Target, a phosphohydrolase from Bacillaceae: MSMTKEKALLFASKAHEGQTRKGTGYPYIMHPVAVGHILDESGFPDEVVMAGYLHDTVEDTDVTREDLLSEFSQDVTDQVMANTENKLLSWEERKQHTINFVAEAPLNVRAVIVADKLDNLKALIRDHETFGDEVWAFFKRGKEKQRWYYTSIAMNVFVGLKPDEVPELFHIFKTEVDMFFNNKLSL

Starting design, a 67-residue minibinder: LKRKLTVGERKIKRMVELHDEFDENKGEATRKAFVDGEITEKEYHEAVKRMNKEFWKKAKEIFASKN

Computed backbone of the complex, before any changes:
């Protein structure tokens, strides 16, 4: 109740201070800002927007689940933890887990995943326009594994949802994935 | 009548504006200069490093603001 979106964004900003996006060097915090903003503009509740700001704090910083619980609600913490990968798994295992999970996840958890991937996709498109195919050197598994992951998420986010339950955000994401990875951008 | 934003809401608005300034204005100009051959790849990366420092400085100022 007392937690605000501003407090979550400040917390994420402190946690990510000094981090840069691999390859391009842009401030990492720009990503959480964008993810939360996508969710806010899409009309998701404040707790979902806060989870968007915080979504990488446990995965990519020294922040723990307990740190989140001390500052935020159980609901916000649970959403962040639902999006935190098990680093003991291989890259492919982690992404396959997420692909399978998103088909069963609650709508708000799916929304955070989609907003995250949409912002990453926008950055990737801009980096590809800037560097061409050299951008794929930033991805250990290469372009085809990225295509697989984005396409699989874009398909699975719709699973089990009635048409009137599907947020417009999901349609935007699928369109952008298809345009970039599935020969739409080459026309 | 003007809408009243809380202090926290104004900080979020300023952070989004800062993001867009760096992503869509300064970032786009720098990318275009590189694509057009006006700067080298080394110069591009140096510009991004300067933008990174400027972004963090401005972000800290936004969060420290009482307005």

The binder lays two helices across a site that includes the target's helical residues L9, M30, V33 and F131 and a loop holding G25, Y26 and P27. All structures and outcomes here are computed, and none has been tested experimentally. Each mutant is built on and compared with the reference, the best design so far. Mutations are always in the binder, and target residues are marked as such.

What does H19V + D23L do? In the first helix, H19 lies against target M30, V33 and A34, while D23 touches target M30 and forms a salt bridge with target R126.

Result: The mutant is predicted to bind better and becomes the reference. V19 keeps target M30 and V33, and L23 trades the salt bridge for packing against target Y26, M30 and R126. Nonpolar side chains probably suit the greasy surface around the methionine, though neither mutation can be credited alone.

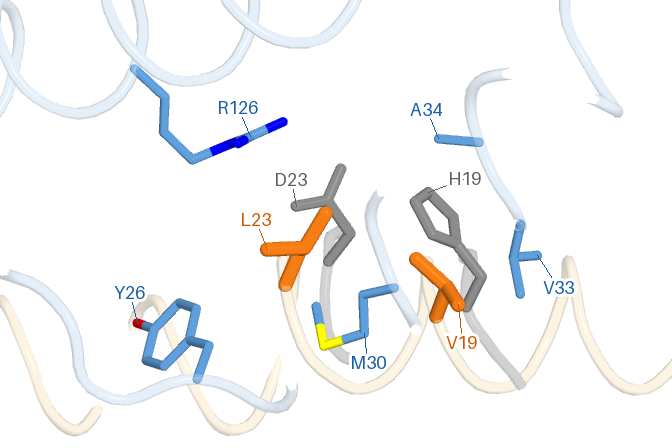
H19V + D23L by target Y26, M30, V33 and R126, with old side chains gray, new ones orange and target residues blue. Only one of the repeated predictions is pictured each time, with dashes for its possible hydrogen bonds; the text counts only contacts that most of the models share.

How does R31Q + V35A fare? Later in that helix, R31 hydrogen-bonds to target T130 and touches target F131, but also presses on the like-charged target R126. V35 rests on target T130.

Result: The pair is predicted to be advantageous, and both mutations join the reference. Q31 hydrogen-bonds to target D127, and both Q31 and A35 meet target F131. Relief of charge repulsion and a closer fit are plausible reasons.

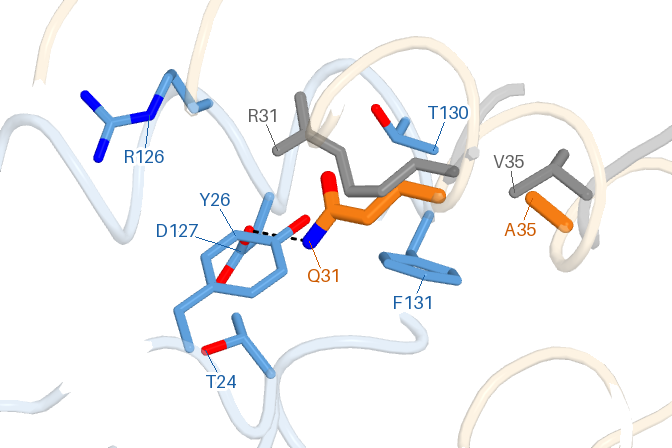
R31Q + V35A near target R126, D127, T130 and F131.

What about N52I + F55I, in the second helix? N52 hydrogen-bonds to the backbone of target G25 and touches target Y26 and P27. F55 covers target P27, I29 and M30.

Result: This is a far poorer predicted binder. I52 touches target T20 and P27 but cannot make the hydrogen bond, and I55 reaches only target P27. Either loss could loosen the hold on the loop.

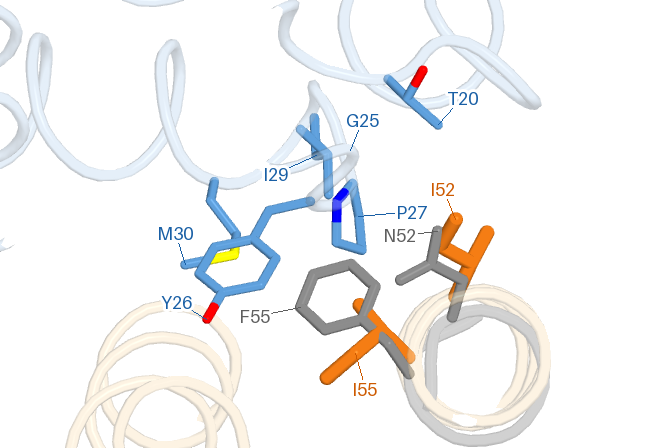
N52I + F55I beside target G25, P27, I29 and M30.

What follows from I12T + G27L? In the first helix, I12 leans on target K5 and E6, and the backbone of G27 hydrogen-bonds to target Y26.

Result: Predicted binding is much worse. T12 touches target L9 instead. L27 keeps the hydrogen bond and meets target Y26 and M30, but the binder's F22 and V48 both lose that tyrosine. The leucine may crowd it, and threonine offers less nonpolar surface than isoleucine.

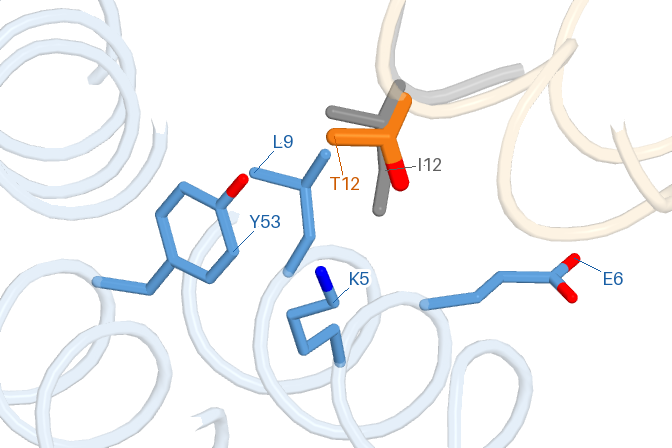
I12T with target K5, E6 and L9.

How does A35L + F55I compare? A35 sits against target F131, and F55 spans target P27, I29 and M30.

Result: The combination is predicted to be severely damaging. L35 only grazes target E129 and T130, and the binder's Q31 loses its bond to target D127. I55 again keeps just target P27, which suggests that a branched side chain covers this patch less well than a ring.

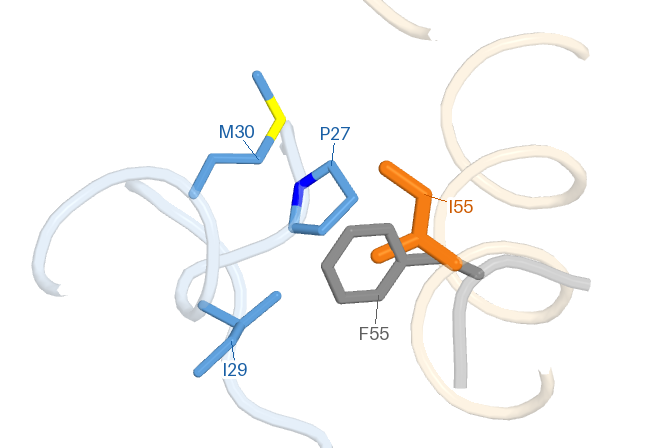
F55I facing target P27, I29 and M30.

What is the effect of V16A + F55D? V16, in the first helix, touches target H37, while F55 occupies the patch at target P27, I29 and M30.

Result: The mutant is predicted to bind far worse, with no reliable placement on the target. New contacts cannot be read, but burying a carboxylate on a nonpolar patch is likely to be costly, and alanine offers the histidine less surface.

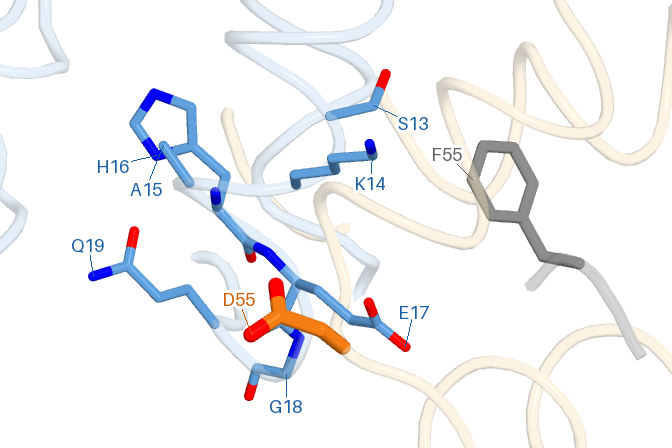
F55D laid onto the reference pose, with target S13, H16 and E17.

And Y44K + F55K? Y44, in the second helix, rests on target T24 and hydrogen-bonds to its backbone. F55 lies on target P27, I29 and M30.

Result: A much poorer predicted binder emerges, again without a trustworthy pose. The nonpolar patch probably suits neither sign of charge, although losing the tyrosine may also contribute.

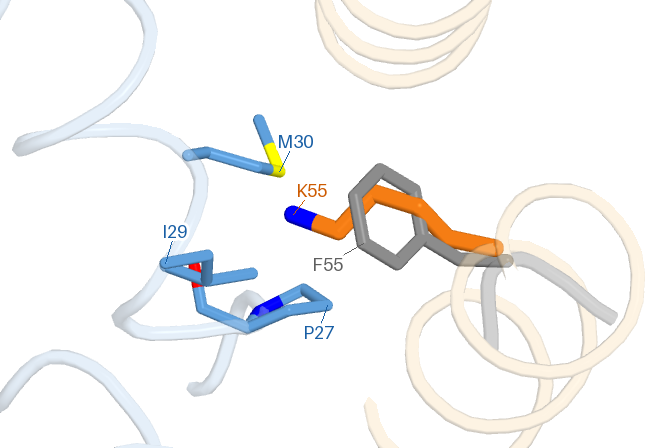
F55K laid onto the reference pose, with target P27, I29 and M30.

What happens with F22D + F34E? Both sit in the first helix, F22 against target Y26, P27 and M30, and F34 against target F131.

Result: The predicted damage is large, and the binder's position becomes uncertain. Acids favor water and presumably cannot replace rings packed against aromatic and nonpolar neighbors.

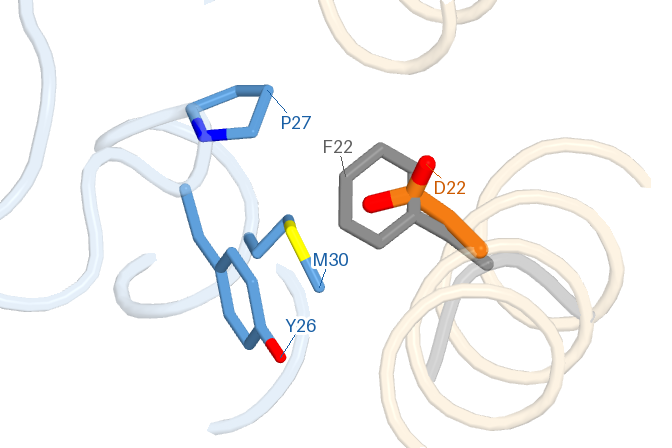
F22D near target Y26, P27 and M30.

Where does K11Q + V48I lead? K11, in the first helix, forms a salt bridge with target E6. V48, in the second, lies on target G25 and Y26.

Result: The pair is predicted to be tolerated, with no clear gain, so the reference stays. Q11 scarcely reaches target E6, while I48 keeps the valine's partners. The salt bridge seems dispensable, perhaps because water competes for both charges.

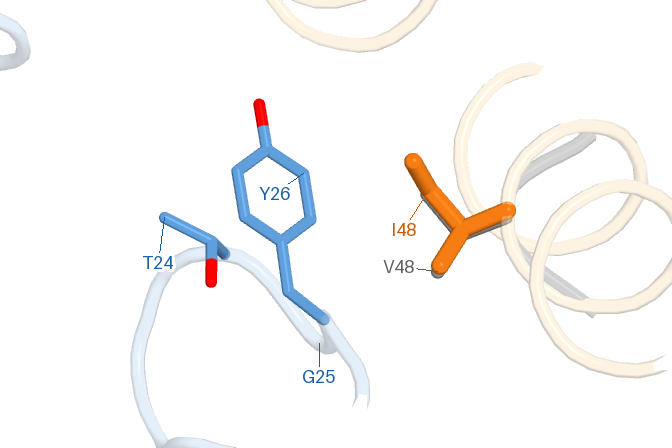
V48I over target T24, G25 and Y26.

What does Q31K + A35F bring? Q31 hydrogen-bonds to target D127, and both Q31 and A35 touch target F131.

Result: Predicted binding is about the same, and neither mutation is kept. K31 forms a salt bridge with target D127 and touches target Y26 and F131. F35 meets target F131 and E134, but the binder's F34 loses F131, so gains and losses may cancel. A positive charge can apparently fit at position 31.

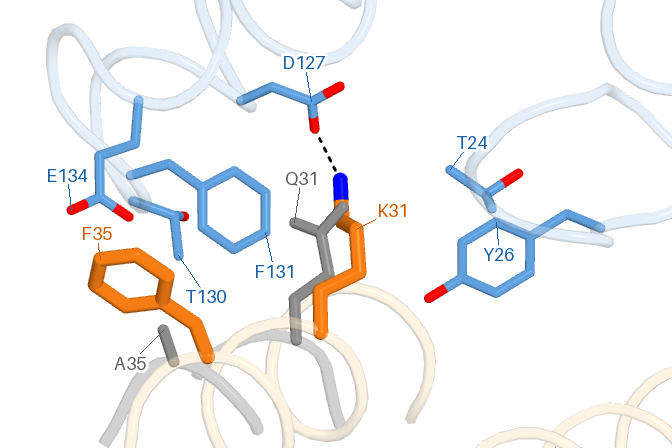
Q31K + A35F among target Y26, D127, F131 and E134.

How does L23A + F55W turn out? L23 touches target Y26, M30 and R126, and F55 touches target P27, I29 and M30.

Result: The mutant is predicted to bind worse. W55 retains the phenylalanine's partners, whereas A23 only brushes target M30 and R126, and the binder's F22 loses target Y26 and P27. The shortened side chain may leave a gap, or the larger ring may shift the fit.

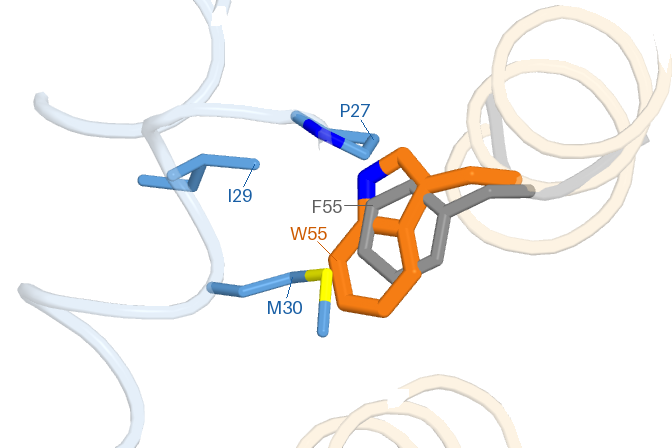
F55W against target P27, I29 and M30.

What comes of V48Y + F63H? V48 contacts target G25 and Y26. F63, near the end of the second helix, contacts target L9, L10 and S13.

Result: These mutations are predicted to be damaging. Y48 spreads onto target T24, which the binder's Y44 loses. H63 keeps the old partners and adds a hydrogen bond to target S13. The tyrosine may displace its neighbor, and polar histidine may suit the leucines less well.

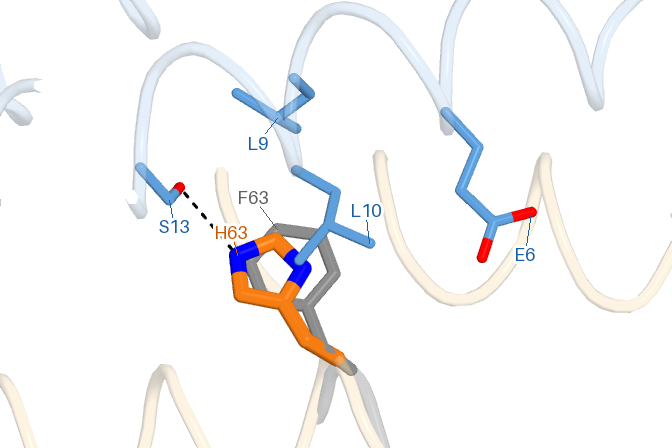
F63H beside target L9, L10 and S13.

What about F34Y + A35P? Both original residues lie against target F131.

Result: This is a poorer predicted binder. Y34 stays on target F131, but P35 finds no lasting contact, the binder's Q31 loses target D127 and F131, and its G27 loses the bond to target Y26. Proline lacks a backbone NH and probably distorts the helix.

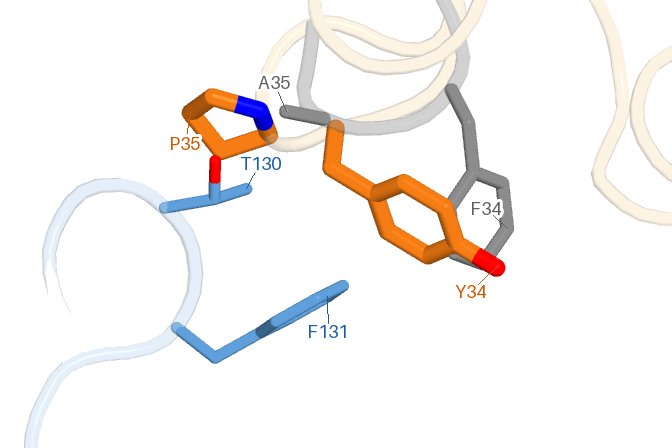
F34Y + A35P with target T130 and F131, the reference laid onto the mutant's pose.

What does F22L + G27A do? F22 packs against target Y26, P27 and M30, and the G27 backbone bonds to that same tyrosine.

Result: The prediction is for worse binding. L22 keeps these partners, and A27 keeps the bond while touching target Y26, which the binder's L23 loses. Such small contact changes do not readily explain the drop, though the lost ring or added methyl may disturb a snug fit.

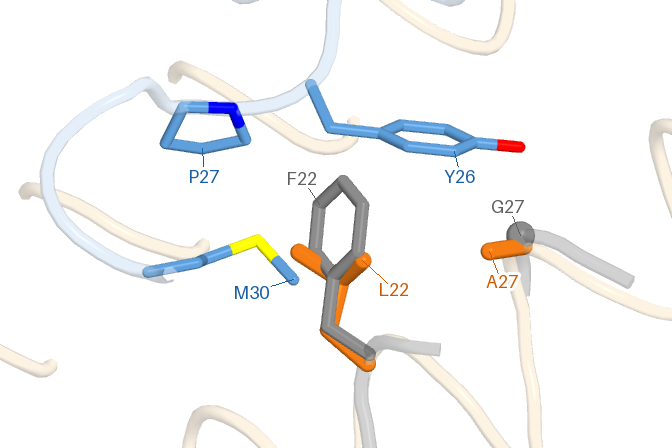
F22L + G27A around target Y26, P27 and M30.

How does I12K + G27I perform? I12 contacts target K5 and E6, and G27 has its backbone bond to target Y26.

Result: The mutant is predicted to bind much worse. K12 touches target E6, L9 and Y53 and pairs with target D40, but the binder's K11 loses its salt bridge. I27 meets target Y26 and M30 without the backbone bond. Crowding at the tyrosine is one plausible cause, and a charge beside the leucine another.

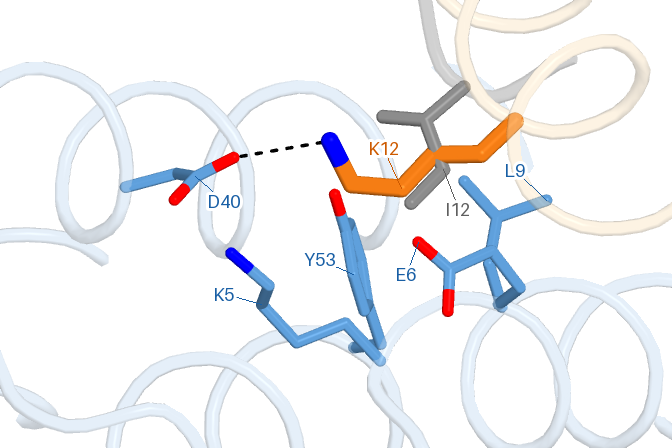
I12K among target E6, L9, D40 and Y53.

What changes with V16Y + K32N? In the first helix, V16 touches target H37, and K32 just grazes target T130.

Result: The mutations are predicted to be tolerated, but bring no clear advantage and are not kept. Y16 reaches target V33 and H37 and hydrogen-bonds to target D40 and Y53, while N32 bonds to target T130. The new bonds may merely replace bonds to water.

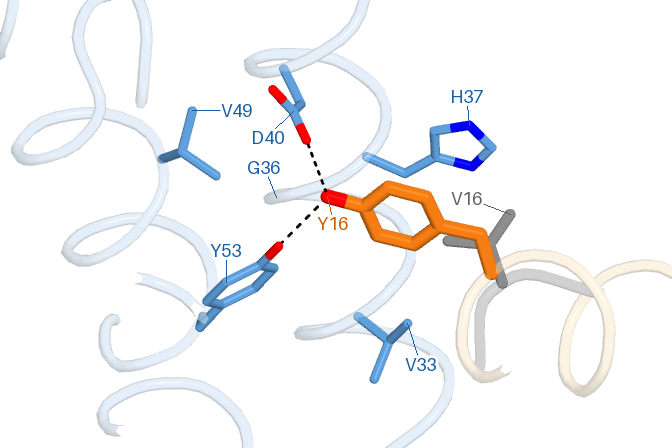
V16Y with target V33, H37, D40 and Y53.

What is the outcome of I12K + A35N? I12 rests on target K5 and E6, and A35 on target F131.

Result: Predicted binding is far worse. K12 again pairs with target D40 and touches target L9 and Y53, here also approaching the like-charged target K5. N35 exchanges the aromatic contact for a bond to the backbone of target T130. These polar interactions may not repay the lost nonpolar packing.

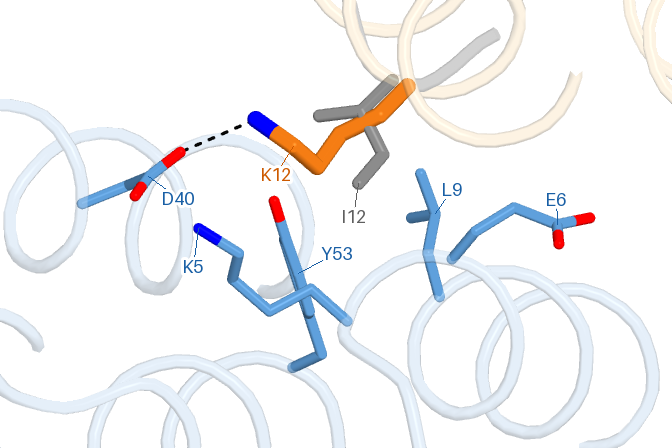
I12K near target K5, L9, D40 and Y53.

How does V19T + L23R fare? V19 touches target M30 and V33, and L23 touches target Y26, M30 and R126.

Result: Predicted binding is essentially unchanged, and the reference stays. Both new residues keep target M30. R23 forms a salt bridge with target D119, which may offset lost packing and its nearness to target R126.

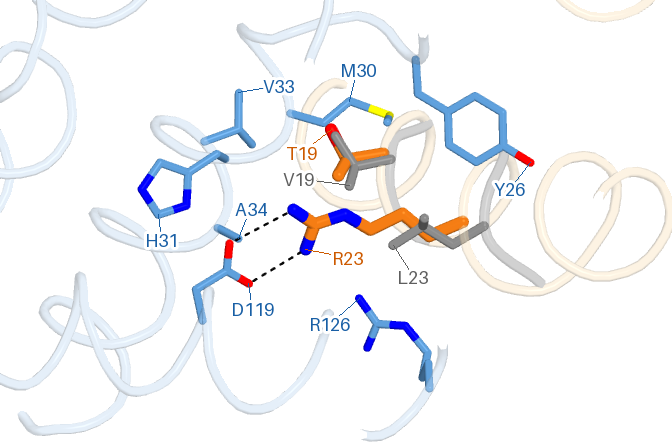
V19T + L23R near target M30, V33, D119 and R126.

The best design overall carries H19V + D23L + R31Q + V35A. It is predicted to bind far better than the start, with a confidently modelled interface.

Final design: LKRKLTVGERKIKRMVELVDEFLENKGEATQKAFADGEITEKEYHEAVKRMNKEFWKKAKEIFASKN

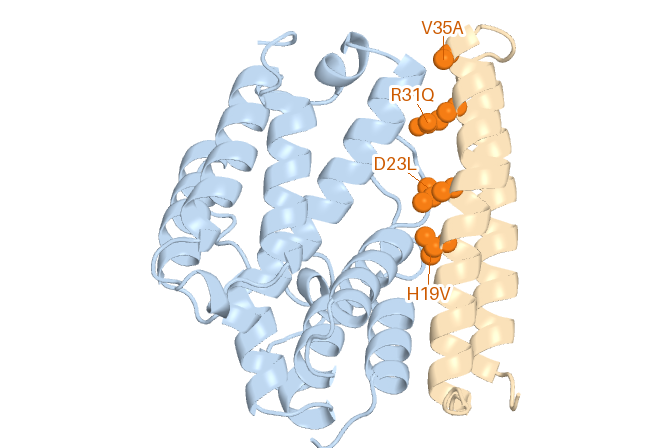
The final complex, with the target pale blue, the binder pale orange and the side chains that differ from the start as orange spheres.

Because mutations came in pairs, preferences at single positions remain inferences. The predictions favor nonpolar cover for target Y26, P27, I29 and M30, supplied by the binder's F22, F55, V19 and L23, although threonine at 19 with arginine at 23 is tolerated. They favor holding the target's loop with glycine at 27, valine or isoleucine at 48, and hydrogen bonds from Y44 and N52. Around target D127 and F131, they favor Q31, F34 and A35, with lysine at 31 plus phenylalanine at 35 a comparable alternative. At the other end, they favor I12 against target K5 and E6, and F63 on target L9 and L10.

The predictions argue against charges at binder positions 12, 22, 34 and 55, a smaller side chain at 55, any tested replacement of G27, and proline at 35. Extra hydrogen bonds or salt bridges are no guarantee of better predicted binding.